Designing a nanobody against sulfur reduction protein DsrE

The target is DsrE from Betaproteobacteria: MSGHPSLAILMWSADLSAPERLATPFVMAQAALALDATVELYFTARSVQLLTPAAGATPIGFGAERLALGAYLAQSHAAGVRMYACSQALHAAGLRREDLIPACQGLGGSVQFIDRSLDPAWRTLVF

The starting nanobody, numbered sequentially along its chain: QVKLEESGGGSVQTGGSLRLTCAASGRTASKYVMGWFRQAPGKEREFVSGINILGEVTGYADSVKGRFTISRDNAKNTVDLQMNSLKPEDTAIYYCAAANMFADISRESNIAYWGQGTQVTVSS

Structure prediction before any mutation:
Amino acid sequence: MSGHPSLAILMWSADLSAPERLATPFVMAQAALALDATVELYFTARSVQLLTPAAGATPIGFGAERLALGAYLAQSHAAGVRMYACSQALHAAGLRREDLIPACQGLGGSVQFIDRSLDPAWRTLVF
Amino acid sequence: QVKLEESGGGSVQTGGSLRLTCAASGRTASKYVMGWFRQAPGKEREFVSGINILGEVTGYADSVKGRFTISRDNAKNTVDLQMNSLKPEDTAIYYCAAANMFADISRESNIAYWGQGTQVTVSS
């Protein structure tokens, strides 16, 4: 019952103003899933807006053929990625929990993320 | 690590039907986009159909649209290709393929895992 590597990814500076940079966090999450890791995504600051249905229509990443953000979110969720939004960031953005996509597991802020970063069974990445 | 094993190939007359099944094994098999390629004698391997982890079809080759249906069962870790109204030009070795979740499975260079192939022969 031990030993799966686990990855917590903080989405802090990522937003729709630079869509070419937004696929990479999901690609890293997918790579961790392929290695049979548990993966959590934490959305804070401007990145909480990525969890709205409207944001989901935007094609992200680079190259000629791009998936929409919503497809990345839906497929990541179906593969078992847990997604959390910072309540202070939602409040600052004028958003409520019910304004977010259903794939969002709930609220998760700095204490929950730092708990992962202080746990030797977890690794962290920030975008 | 994912392993892919095809079954259901065989011989059939023009107008007939076959159902191919790809059984995927491995702890992470359900997290791959899956599909089928085929290779006719003397030709390059070509994309047939793909399906993502949500069970949404990502595409069909123009030559098979309306005749072939891809489906997926993540509980069984299987991907099926129902082939109806078969034509002699459908004769080929059919390969199951898996790619990383967000990759374009229609591009052969994106395929991470291949099955060994199963022969389909459509006679006049």

All structures and binding effects here are model predictions, and experiments might show something different.

What does Y32W do in the binder's CDR1, where Tyr32 only grazes the target's Ala34? The variant is inferior by the score, so the starting design remains the incumbent, the best so far. The model finds no reliable placement for the variant. Tryptophan's larger ring may be hard to accommodate, though so faint an original contact explains little.

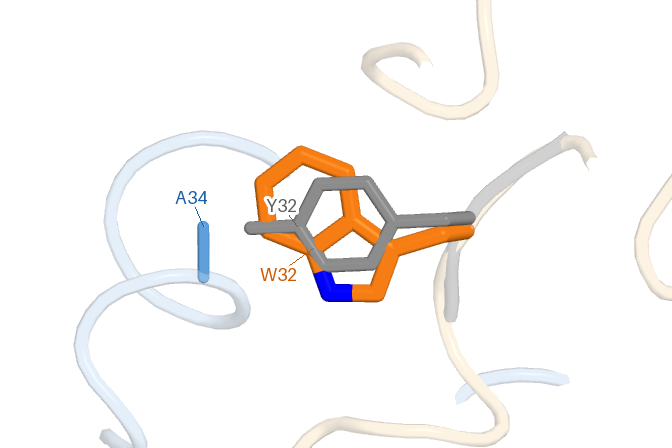
Y32W beside the target's Ala34, with the old side chain gray, the new one orange and target residues blue. In every panel, a dashed line is a polar contact in that particular model; the description keeps to bonds found in a majority of the models.

How does D104N fare, removing a negative charge from CDR3? The binder's Asp104 has no steady contact with the target. The mutation is predicted to diminish binding and is dropped. The complex cannot be modelled with confidence, and the contacts do not say why.

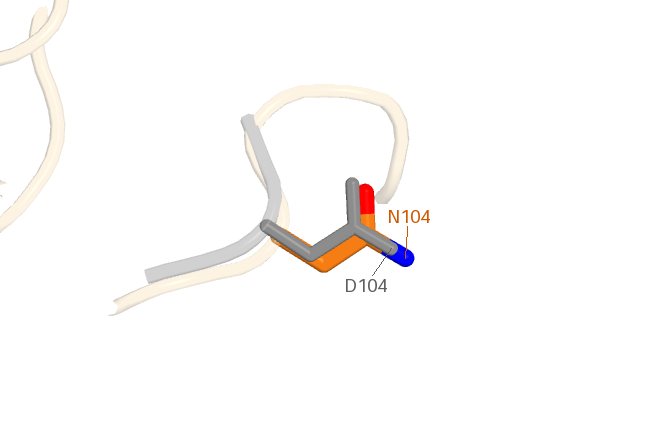
D104N laid onto the starting design's pose, with no target residue near enough to draw.

What happens with F102I? Phe102, in the binder's CDR3, rests against the target's Phe26, Gln30, Leu67 and Tyr72. The variant comes out behind in the prediction, with no trustworthy pose. Isoleucine is hydrophobic too, but probably lacks the broad, flat face needed to cover this partly aromatic patch.

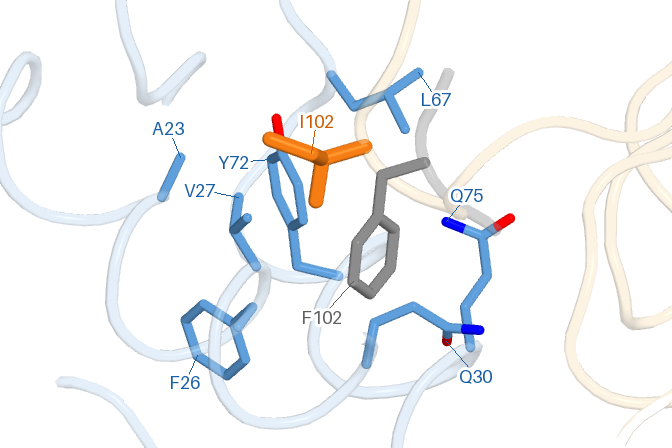
F102I among target residues including Phe26, Gln30, Leu67 and Tyr72.

What about V33A, which trims a CDR1 side chain that makes no lasting contact with the target? This variant is superior by the score and becomes the incumbent. The binder's Ala33 makes no steady contact either, so the effect is presumably indirect, perhaps through how the binding loops settle.

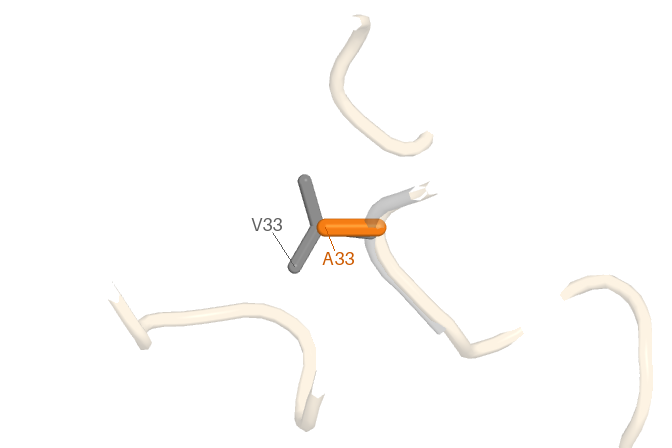
V33A, with no target residue close enough to show.

How does the ring swap F102H turn out? In the incumbent, the binder's Phe102 touches the target's Phe26, Gln30, Leu67, Tyr72 and now Gln75. Histidine is predicted to diminish binding greatly, and no dependable pose emerges. A flat ring alone seems insufficient, since this smaller, more polar one is probably a poor partner for the largely nonpolar patch.

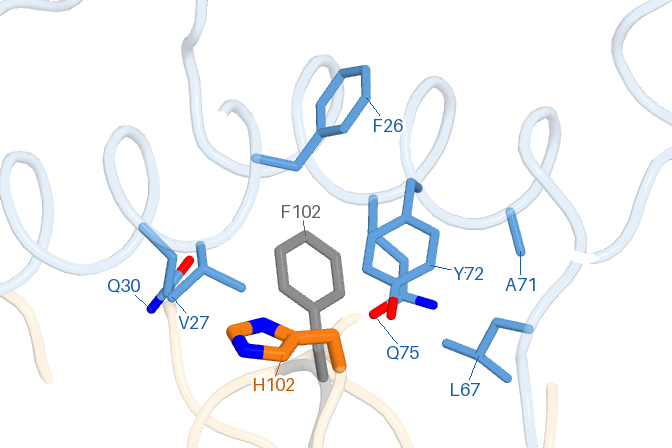
F102H with nearby target residues, including Phe26, Leu67, Tyr72 and Gln75.

What does D104N do with V33A in place? The binder's Asp104 now lies against the target's Glu65, putting two negative charges together. The variant comes out ahead in the prediction, making V33A/D104N the incumbent. Asn104 hydrogen-bonds to Glu65, so a neutral amide likely replaces repulsion with attraction. The same mutation lost when this position had no steady partner, which shows how much the surrounding design can matter.

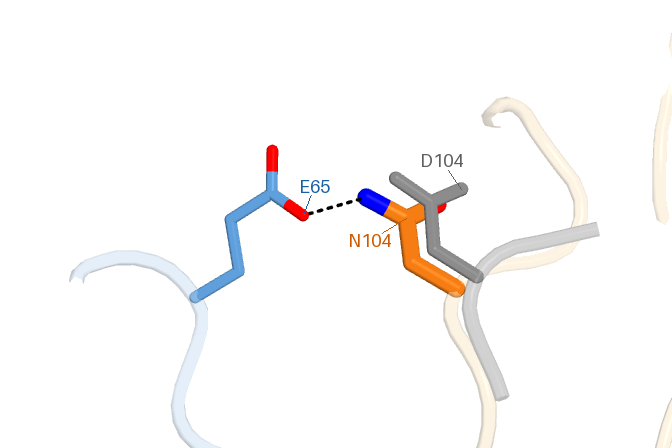
D104N next to the target's Glu65.

Where does N100L lead? Asn100, in the binder's CDR3, lies against the target's Gln30 and hydrogen-bonds to it. The mutation is predicted to boost binding and joins the incumbent, now V33A/D104N/N100L. Leucine keeps the packing but cannot make the side-chain bond. Instead, the backbone of the binder's Met101 and Phe102 gains hydrogen bonds to Gln30, suggesting that leucine lets the loop sit more favorably against that residue.

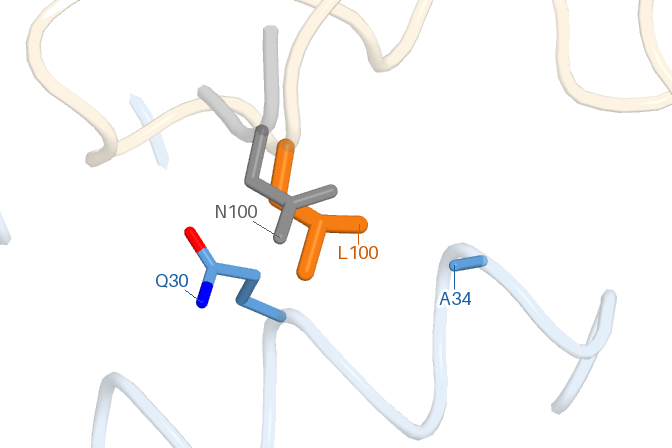
N100L near the target's Gln30 and Ala34.

What is the effect of I53M in CDR2? The binder's Ile53 nestles against Gln75, Ala78 and Ala79 on a target helix. By the score, the variant is far inferior, and its position on the target is uncertain. The shallow surface formed by the alanines may suit a compact, branched side chain better than long, flexible methionine.

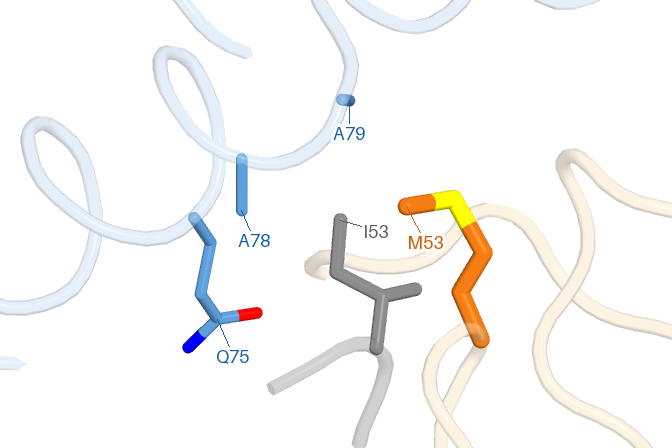
I53M facing the target's Gln75, Ala78 and Ala79.

How does A103Y play out in CDR3, where the binder's Ala103 just brushes the target's Gln30? It comes out far behind in the prediction, without a convincing pose. A bulky ring may crowd the interface or displace the neighboring Phe102 of the binder.

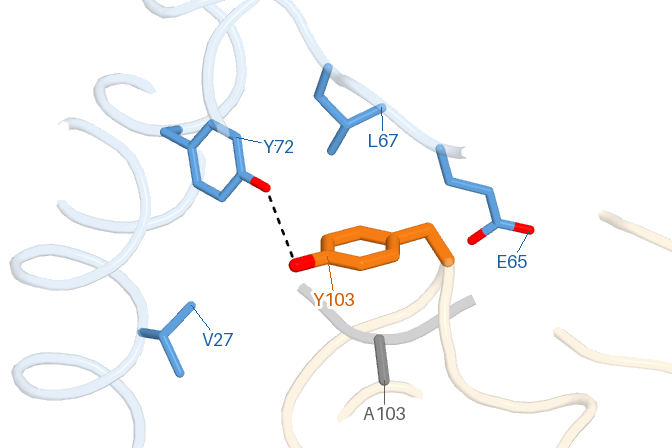
A103Y with the target's Val27, Glu65, Leu67 and Tyr72.

What follows from F102V? The binder's Phe102 still meets the target's Phe26, Gln30, Leu67, Tyr72 and Gln75, and its backbone bonds to Gln30. Valine is predicted to diminish binding sharply, and the model cannot settle on a complex. As with isoleucine, a short branched side chain probably leaves much of the patch uncovered.

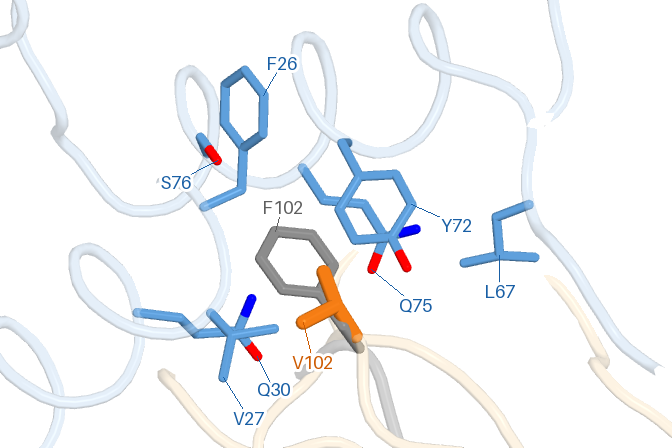
F102V amid target residues including Phe26, Gln30, Leu67 and Tyr72.

And F102M, which offers those same target residues a flexible chain in place of the ring? This variant is far inferior by the score. Met102 keeps the backbone bond and the contacts with the target's Phe26, Gln30 and Tyr72, and reaches Ser76, but loses Leu67 and Gln75. Elsewhere, the binder's Arg27 stops packing against the target's Asp36, and its Ile53 leaves Ala78. The phenyl ring may therefore help seat the whole nanobody.

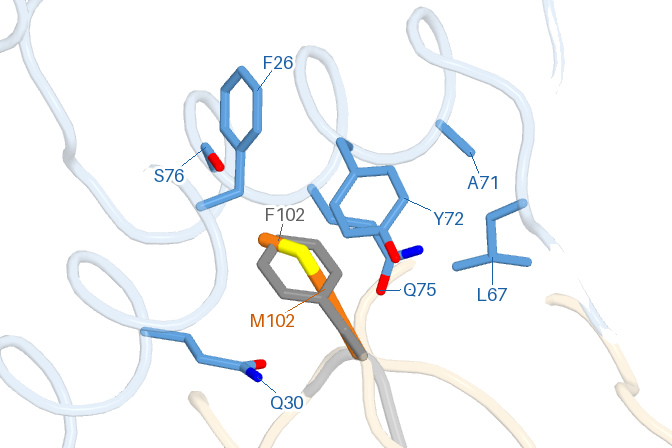
F102M surrounded by target residues including Phe26, Leu67, Tyr72 and Ser76.

What comes of K31R in CDR1, where the binder's Lys31 leans on the target's Leu33? The two designs are about level in the prediction, so the incumbent keeps lysine. Arg31 retains that contact, hydrogen-bonds to the backbone of the target's Leu33 and Ala79, and forms a salt bridge with Asp36. The cost of shedding water and immobilizing a long side chain may cancel these additions.

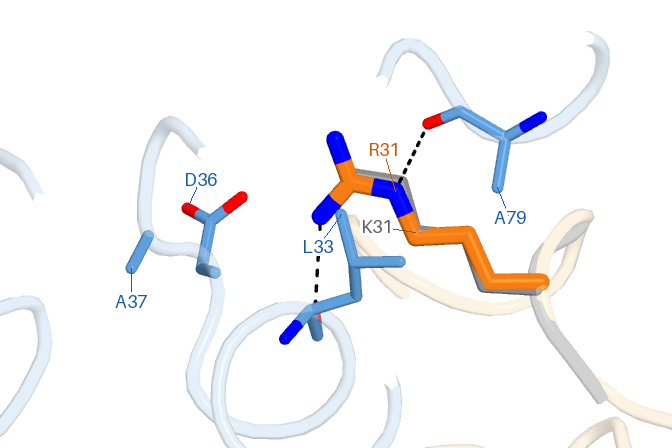
K31R near the target's Leu33, Asp36 and Ala79.

How does L100V compare, shortening the binder side chain that sits against the target's Gln30? It falls far behind in the prediction. Val100 still touches Gln30, but the binder's Met101 and Phe102 lose their backbone hydrogen bonds to it. Those bonds were also absent with asparagine, so leucine's length and nonpolar shape together seem to support the loop's fit.

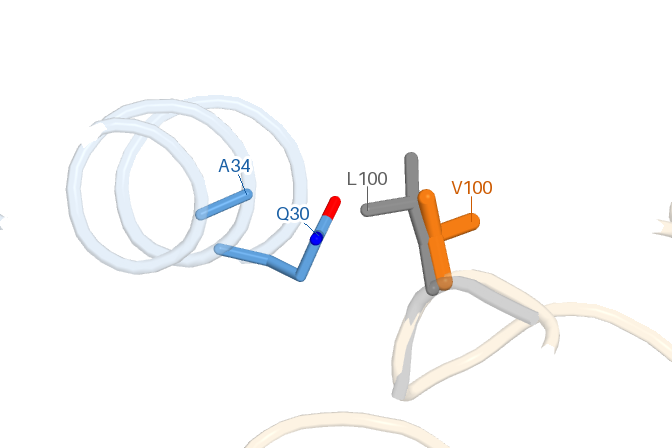
L100V beside the target's Gln30 and Ala34.

What does N52H bring to CDR2, where the binder's Asn52 lies against the target's Gln75? The prediction is for greatly diminished binding, and no credible pose is found. Histidine's ring may be too bulky here, though one substitution cannot establish that.

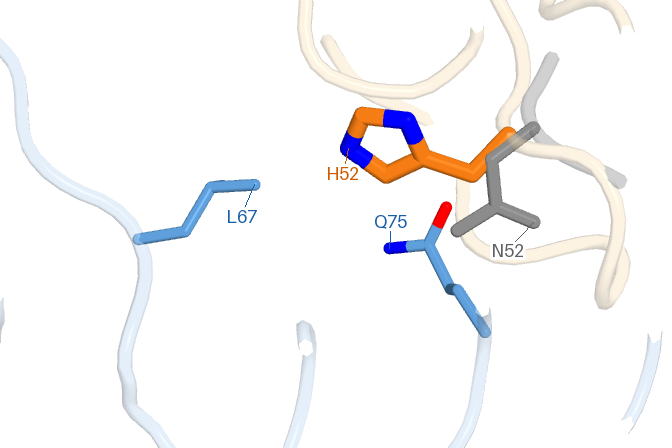
N52H with the target's Leu67 and Gln75.

What happens when A103G removes the binder's methyl group that lightly touches the target's Gln30? The variant is far inferior by the score and cannot be placed reliably. Glycine may make CDR3 too flexible. With tyrosine also losing, alanine seems to offer a useful balance of small size and backbone restraint.

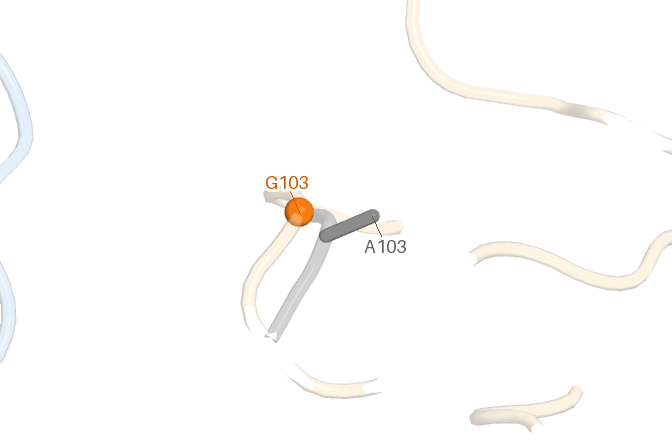
A103G, with no target residue near enough to appear.

The best design overall carries V33A/N100L/D104N. It comes out far ahead of the start in the prediction, although its modelled interface is only moderately confident.

Its sequence is: QVKLEESGGGSVQTGGSLRLTCAASGRTASKYAMGWFRQAPGKEREFVSGINILGEVTGYADSVKGRFTISRDNAKNTVDLQMNSLKPEDTAIYYCAAALMFANISRESNIAYWGQGTQVTVSS

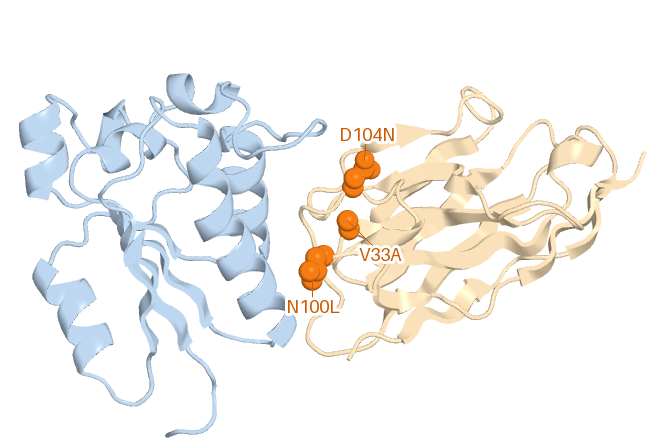
The final complex, with the target pale blue, the binder pale orange and the side chains changed from the start as orange spheres.

So what does this target want from a binder? The predictions favor a CDR3 built around Phe102, whose large, nonpolar ring covers the target's Phe26, Leu67 and Tyr72. They favor leucine at binder position 100, with the backbone of Met101 and Phe102 bonding to the target's Gln30, and alanine at 103. Near the target's Glu65, the favored design has neutral Asn104, which helped only once Ala33 was present in the binder, and a salt bridge from Arg107.

In CDR2, the predictions favor keeping small, polar Asn52 and compact, hydrophobic Ile53, which join Leu54 along the target helix bearing Gln75 and Ala78. In CDR1, Arg27 pairs with the target's Asp36 and Thr28 touches Ala34, though neither binder position was varied, while lysine and arginine serve about equally at 31.

The predictions argue against replacing the binder's Phe102 with an aliphatic or more polar side chain, shortening Leu100, lengthening Ile53, enlarging Tyr32 or Asn52, putting tyrosine or glycine at 103, and leaving a negative charge against the target's Glu65.